# Mutating a minibinder against 6,7-dimethyl-8-ribityllumazine synthase

The target, 6,7-dimethyl-8-ribityllumazine synthase from Pseudomonadota: MKENERFVPWGRAPVIALGDVSVAKGEITMTPTRYAFVKANWHSEIVSRALDGFCELIPQAQVDVFNVPGAFEMPLLARDLAASGRYGAVACAALVVDGGIYRHDFVAQSVVDGLMRAGMDTGVPVLSVSLTPHHFQETEHHMAIYRDHFVTKGREAAQAALMIGKTRAALAA

The starting binder, 71 residues in three helices: SLSDREKLRLYMADHRKGMAYMNLAEENGNDKELKKIGEEYLKKFGDNVDKMEAKLGKRETIKMMASIILS

Co-folded model of the target and the binder:
């Protein structure tokens, strides 16, 4: 199966209807698809590494970054960003860890559920980037491991955003 | 008398307050007093979620929390 042949009608040749171009009535310029990246402030040293990973595949110029205080603030903002019509996908990154006294499992699961609902309600991909690692401790060793892990997860989110975008554009053809 | 949903919204506000203090502590050189205040709010949240779980079960509590997050 030839990659170029599958995408020529919508992704690489057509002037008007397909690909990552914005085809607005009255516009003659094509603009790259934009992405929103929402990140929670808690453990920002680790969480920001997901943005680094995301930007390995999606140019930083195409990414709008939004900071929120914590994971609970991500789903509503993601829904609003997704509904705005400005973004091809919304990626959301946080580290929700077990401190032994927080019921972090309820926080993480409700946030993931909220993010899923935001995507389903708007029809725009809302992507979750690693919320609840097992066995997290605030040691230098774990911090380093999770910094690298978040780079990988951020890159995977960008890969997913690009793949979903191609698939959805192909369906519109 | 508050409904379960109204109670849970207040519990989640405690979590939000706790995280605000934790972030502030980090911004101020891991200030121990600010961290202690944040941890007290987070513990209050956890204790109250335990009570809601005992009443509604984990699944229903999570569904309600997700609904509140999006309201």
């Amino acid at each position: 199966m030839k990659e170029n042949e599958r995408f020529v009608p919508w992704g690489r040749a057509p002037v008007i209807a397909l690909g990552d171009v914005s085809v607005a009535k009255g516009e003659i310029t094509m603009t790259p698809t934009r992405y929103a990246f929402v990140k929670a402030n808690w453990h920002s040293e680790i969480v920001s590494r997901a943005l680094d990973g995301f930007c390995e595949l999606i140019p930083q110029a195409q990414v709008d970054v939004f900071n929120v205080p914590g994971a609970f603030e991500m789903p509503l903002l993601a829904r609003d960003l997704a509904a705005s019509g400005r973004y091809g996908a919304v990626a959301c990154a946080a580290l929700v860890v077990d401190g032994g006294i927080y019921r972090h499992d309820f926080v993480a699961q409700s946030v993931v559920d909220g993010l899923m609902r935001a995507g389903m309600d708007t029809g725009v991909p809302v992507l979750s980037v690693s919320l609840t690692p097992h066995h997290f401790q605030e040691t230098e060793h774990h911090m380093a491991i999770y910094r690298d892990h978040f780079v990988t997860k951020g890159r995977e989110a960008a890969q997913a955003a690009l793949m979903i975008g191609k698939t959805r554009a192909a369906l519109a053809a | 008398s508050l409904s379960d949903r109204e109670k849970l919204r207040l519990y989640m506000a405690d979590h939000r307050k706790g995280m605000a203090y934790m972030n502030l502590a980090e911004e101020n050189g891991n200030d121990k007093e600010l961290k202690k205040i944040g941890e007290e709010y987070l513990k209050k949240f956890g204790d109250n979620v335990d009570k809601m779980e005992a009443k509604l079960g984990k699944r229903e509590t999570i569904k309600m929390m997700a609904s509140i997050i999006l309201s």

The site on the target is largely helical. It includes nonpolar Phe72, Pro75, Phe106 and Val107, the loop aromatics Trp42 and Tyr102, and charged Glu73, Arg103 and Arg117.

Every structure and outcome here is a computed prediction, and none comes from an experiment. Each variant mutates the parent sequence, meaning the best binder design so far, and is compared with it.

## M19F+L42M+M65E

Binder Met19 touches target Trp42, Leu42 touches target Tyr102, and Met65 lies against target Phe72, Phe106 and Ser110. What follows from mutating all three?

A much weaker binder is expected, and it cannot be placed reliably on the target. Burying glutamate's charge between aromatic rings is a plausible cause, though no mutation is isolated.

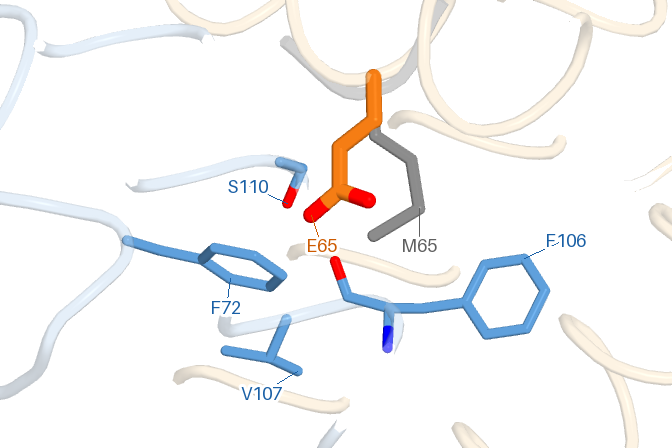
M65E, laid onto the earlier design's pose near target Phe72 and Phe106, with the old side chain gray, the new orange and target residues blue. These views use one predicted model apiece and draw its polar contacts as dashes; the description keeps to bonds found in a majority of the models.

## H15L+R16P+N23S

Binder His15 contacts target Phe72 and Val107, Arg16 forms a salt bridge with target Glu73, and Asn23 hydrogen-bonds to the backbone of target Pro69. How does replacing them fare?

The combination is predicted to be deleterious. Leu15 keeps histidine's partners and adds target Tyr102, but the salt bridge and hydrogen bond disappear. Those losses may contribute, as may proline's tendency to break helices.

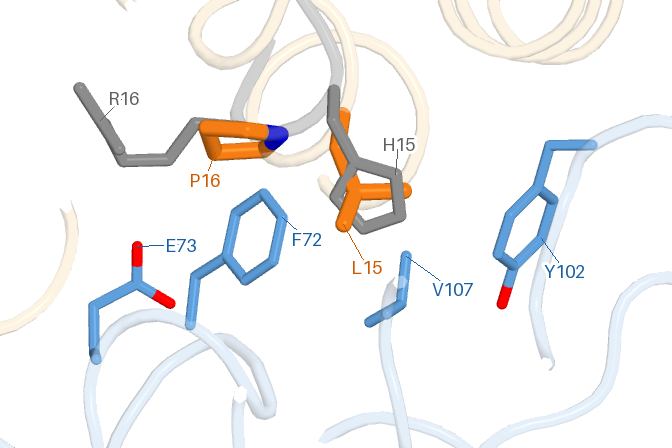
H15L+R16P beside target Phe72, Glu73, Tyr102 and Val107.

## K58N

Binder Lys58 pairs with target Asp105, rests on Phe106 and sits near the like-charged Arg103. What does an uncharged asparagine do here?

It is predicted to be neutral. Asn58 only grazes target Phe106, so perhaps the lost attraction and the relieved repulsion offset each other.

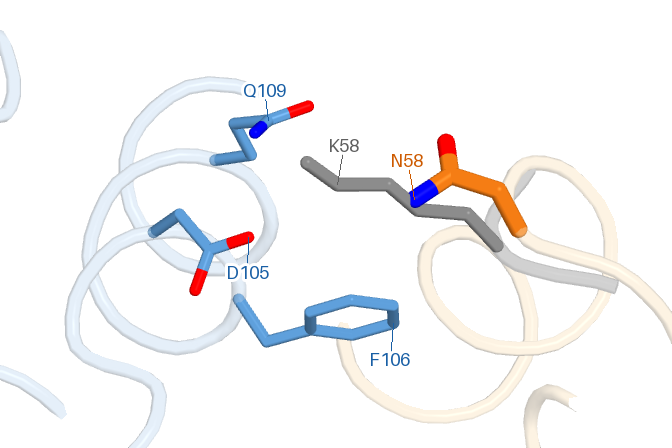
K58N near target Asp105, Phe106 and Gln109.

## G46D

Gly46, in binder helix 2, hardly reaches target Ile101, Tyr102 and Arg103. What if it becomes aspartate?

This variant is expected to be a much weaker binder. Asp46 meets target Ile101 and Arg103, while binder Phe45 loses target Tyr102. Glycine probably leaves room that this target loop needs.

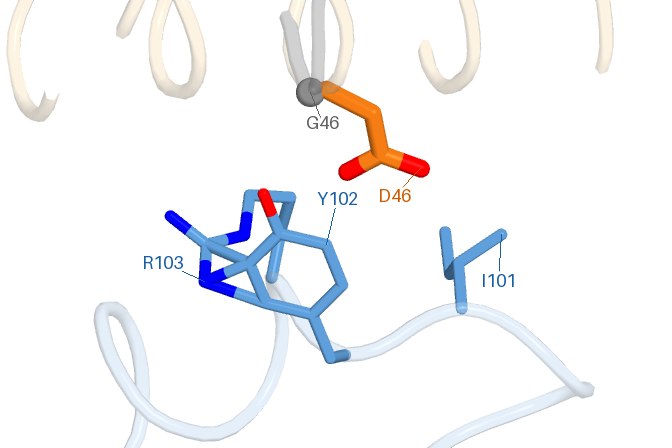
G46D beside target Ile101, Tyr102 and Arg103.

## L70F

Near the end of binder helix 3, Leu70 touches target Pro75, Gly114 and Arg117 and makes a backbone hydrogen bond to Arg79. How does phenylalanine compare?

The mutation is predicted to be deleterious. The ring extends its packing to target Leu76, Arg79 and Ala118, but binder Phe45 and Met65 lose target Tyr102 and Ser110, respectively. Its bulk may shift the binder.

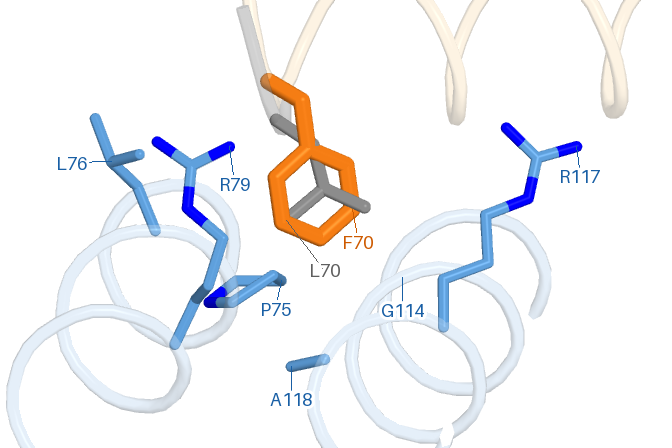
L70F among target Pro75, Leu76, Arg79 and Arg117.

## L70R

What happens when arginine takes binder Leu70's place against target Pro75, Gly114 and Arg117?

A weaker binder is expected. Arg70 keeps the backbone hydrogen bond but leaves target Pro75 and brings positive charge near Arg117. Lost packing and repulsion could both matter.

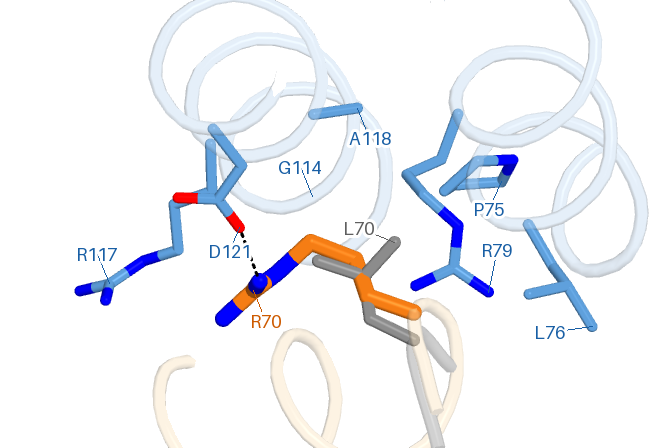
L70R near target Pro75, Arg79 and Arg117.

## K58T

How does threonine serve in place of binder Lys58, the partner of target Asp105 and Phe106?

It is predicted to be deleterious. Thr58 retains target Phe106 and loses the salt bridge. Asparagine loses that bridge at no predicted cost, so threonine's branched shape, poorly suited to helices, is a likelier cause.

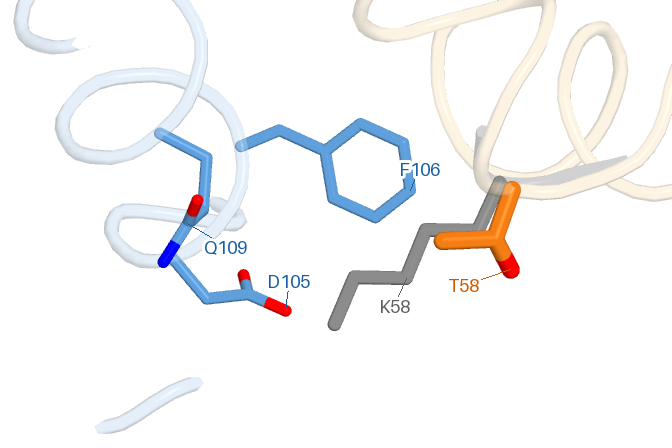
K58T near target Asp105, Phe106 and Gln109.

## E26R+K58E+L70V

Binder Glu26 skims target Asn41, Trp42 and His43, Lys58 pairs with target Asp105, and Leu70 spans target Pro75 and Arg117. What do two charge reversals and a shorter side chain bring?

Together they are predicted to be strongly deleterious. Arg26 gains packing with target Trp42 and a salt bridge to Glu138, but Glu58 loses target Asp105 and Val70 loses target Arg117. The blame cannot be assigned to one mutation.

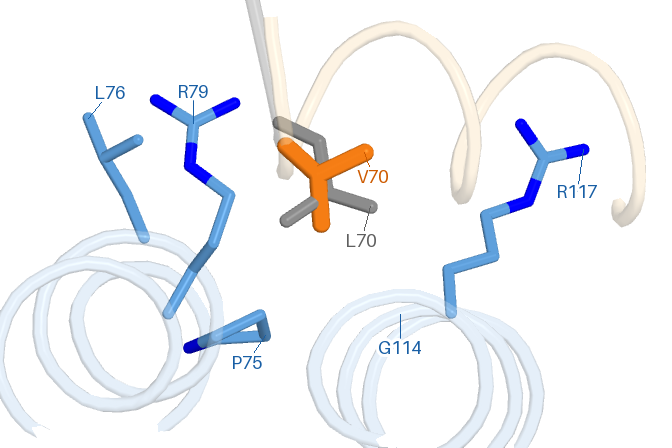
L70V near target Pro75, Gly114 and Arg117.

## M19Y

Met19, in binder helix 1, leans on target Trp42. How does a tyrosine ring fare there?

The variant is expected to be a weaker binder. Tyr19 keeps target Trp42 and adds target Gly70, yet binder Phe45 parts from target Phe72. The rigid ring may fit less easily than flexible methionine.

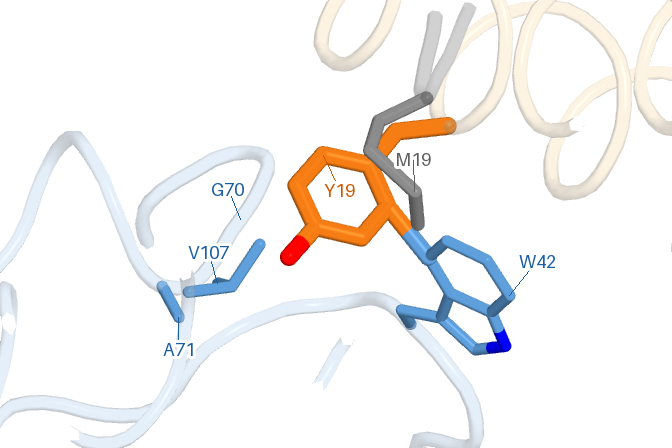
M19Y beside target Trp42 and Gly70.

## I69Y

Binder Ile69 nestles among target Phe72, Pro75, Ser110 and Val111. What is the effect of tyrosine?

It is predicted to be strongly deleterious, and no dependable bound arrangement emerges. This mostly nonpolar pocket is probably too small for a ring tipped with a hydroxyl.

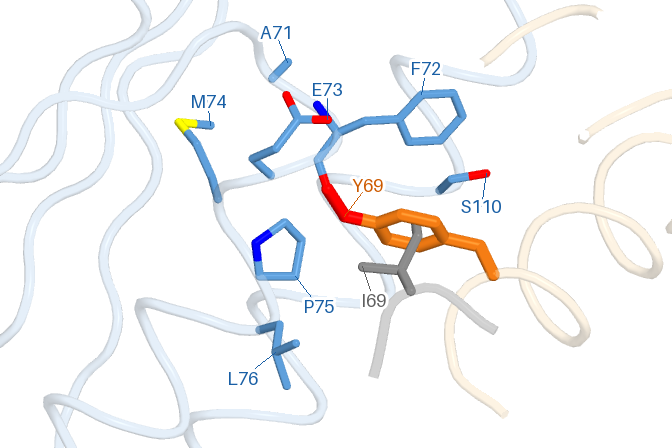
I69Y among target Phe72, Pro75 and Ser110.

## L70E

Binder Leu70 touches both the target's nonpolar Pro75 and its positive Arg117. What does a negative charge do here?

A much weaker binder is expected. Glu70 forms a salt bridge with target Arg117 but leaves Pro75, and binder Ile62 and Met65 lose target Ser110. The charge pair apparently cannot replace leucine's fit.

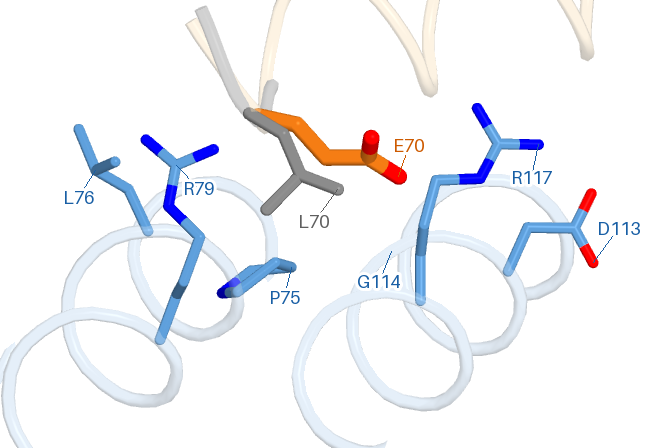
L70E near target Pro75, Arg79 and Arg117.

## V49I

Val49, in binder helix 2, contacts target Arg103 and Phe106. What comes of adding one carbon?

The mutation is predicted to be beneficial and enters the parent sequence. Ile49 has the same partners, so the contacts alone give no explanation. It may fill the space better or favor the helix more.

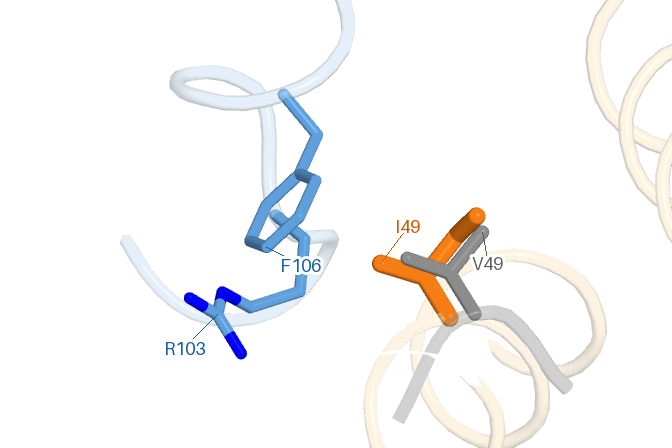
V49I against target Arg103 and Phe106.

## N23H+D50E+K63D

Binder Asn23 hydrogen-bonds to target Pro69, Asp50 pairs with target Arg103, and Lys63 has no lasting target partner. How does this combination perform?

It is expected to be a stronger binder and becomes the parent sequence. His23 rests on target Asn41, and Glu50 preserves the salt bridge. Asp63, although near the target's like-charged Asp113, gains a salt bridge and a backbone hydrogen bond with target Arg117. That link may help, but the mutations are not tested separately.

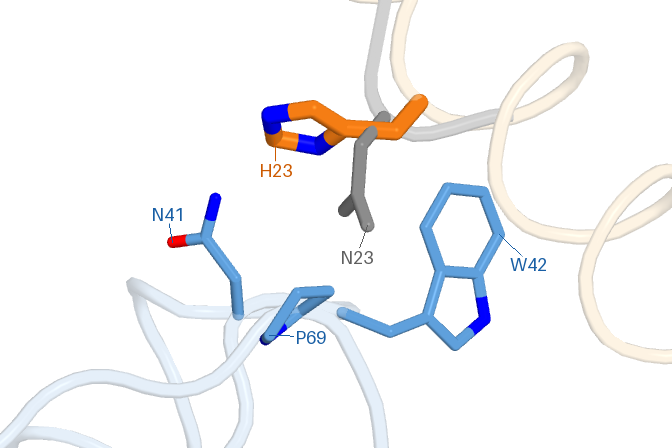
N23H near target Asn41, Trp42 and Pro69.

## L70F alongside Asp63

Binder Leu70 now lies against target Pro75, Arg79, Gly114 and Arg117. How does phenylalanine fare in this setting?

Here it is predicted to be strongly deleterious. Phe70 keeps those neighbors but loses the backbone hydrogen bond to target Arg79, and binder Ala66 leaves target Asp113. Again the ring seems too bulky.

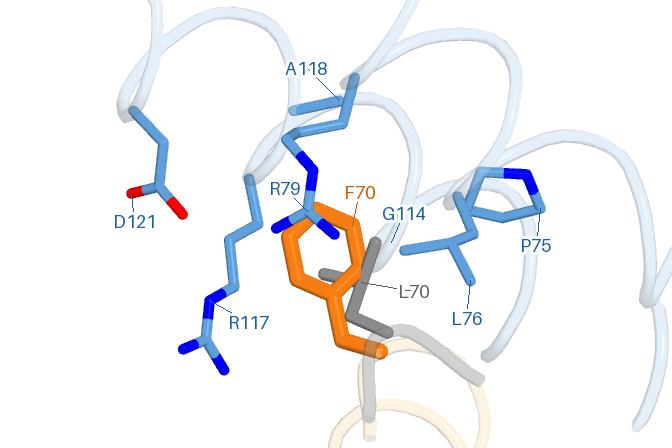
L70F among target Pro75, Arg79, Gly114 and Arg117.

## S67D

Ser67, in binder helix 3, only brushes target Arg117. What does aspartate do there?

The change is predicted to be neutral. Asp67 forms no salt bridge with that arginine and is probably too peripheral to matter.

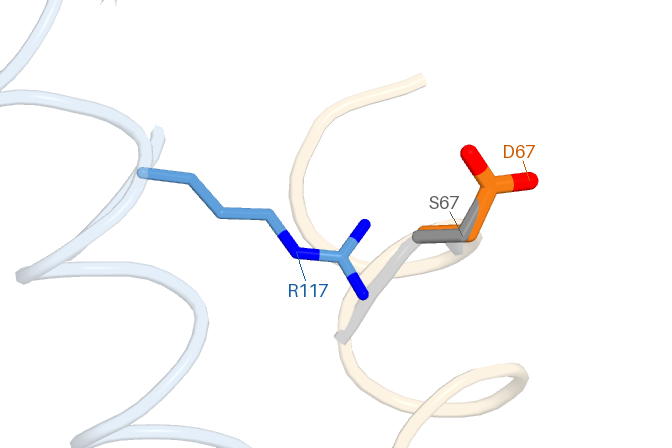
S67D near target Arg117.

## L42M+E53I+S67N

Binder Leu42 touches target Tyr102, Glu53 pairs with target Arg103 and touches Phe106, and Ser67 skims target Arg117. What happens when all three change?

The result is expected to be a much weaker binder. Met42 adds target His104 and Asn67 stays peripheral, while Ile53 keeps target Phe106 without the salt bridge. Binder His15 and Phe45 also lose target Tyr102. Any of these losses could contribute.

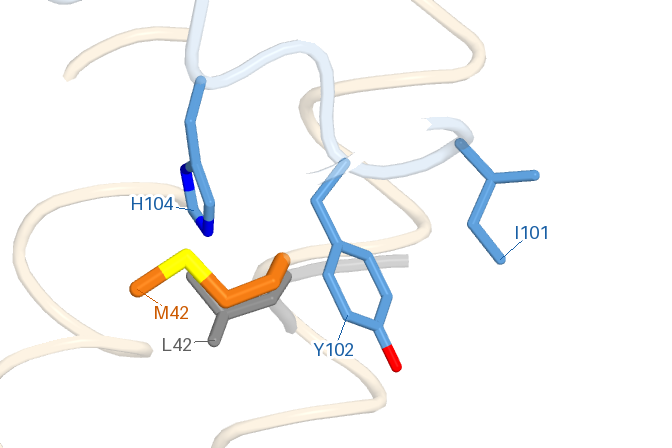
L42M near target Ile101, Tyr102 and His104.

## I69L

Binder Ile69 occupies the pocket formed by target Phe72, Pro75, Ser110 and Val111. How does its isomer leucine compare?

Leucine is predicted to be beneficial and joins the parent sequence. Its partners are unchanged, which suggests a subtler gain from its shape or its greater preference for helices.

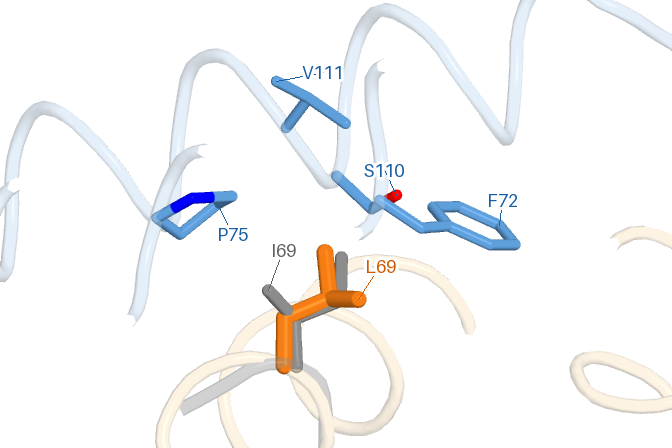
I69L among target Phe72, Pro75, Ser110 and Val111.

## E50K

Binder Glu50 forms a salt bridge with target Arg103. What does reversing its charge do?

The reversal is predicted to be neutral and is not kept. Lys50 scarcely reaches target Arg103, so this bridge seems dispensable, perhaps because binder Glu53 pairs with the same arginine.

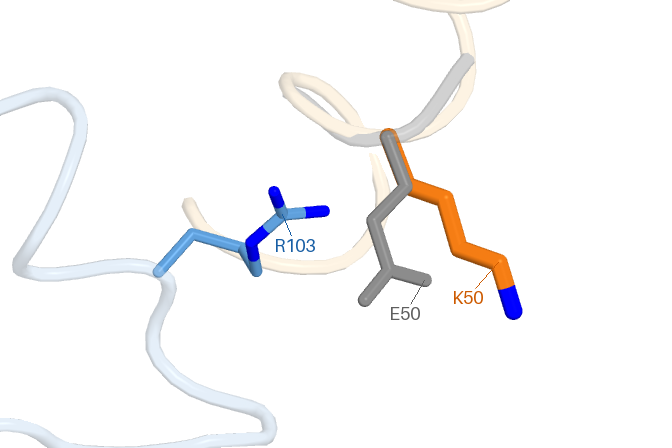
E50K near target Arg103.

## N23H+V49I+D50E+K63D+I69L

The best design overall, expected to be a much stronger binder than the start, is: SLSDREKLRLYMADHRKGMAYMHLAEENGNDKELKKIGEEYLKKFGDNIEKMEAKLGKRETIDMMASILLS

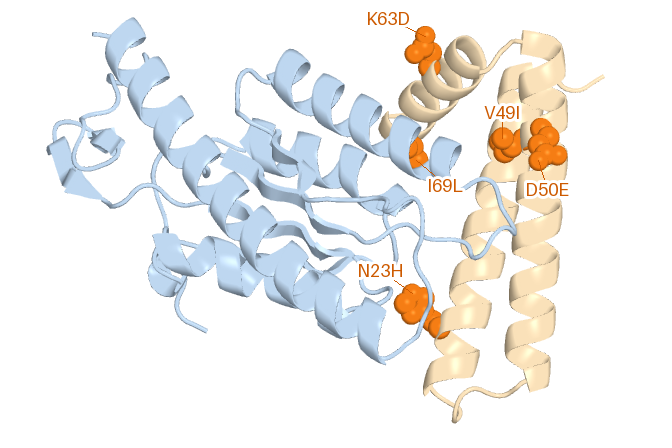
The final complex, with the target pale blue, the binder pale orange and side chains that differ from the start as orange spheres.

## What this target wants from a binder

The predictions favor a closely fitted, largely nonpolar center. Binder Met12, His15, Phe45, Ile49, Ile62 and Met65 cover the patch around target Phe72, Phe106 and Val107. Medium-sized aliphatic side chains do best among those tried at three binder positions: isoleucine at 49, and leucine at 69 and 70. Methionine is favored over tyrosine at 19, and glycine over aspartate at 46.

Around this center, binder Arg16, Glu53 and Asp63 complement target Glu73, Arg103 and Arg117, although their separate contributions are unresolved. The salt bridges from binder positions 50 and 58 each appear optional.

The predictions disfavor aromatic rings at binder positions 69 and 70, either charge at 70, and threonine at 58. Combined mutations also suggest, less firmly, avoiding proline at 16, glutamate at 65 and loss of the acid at 53. Extra contacts or a new salt bridge offer little when the surrounding packing suffers.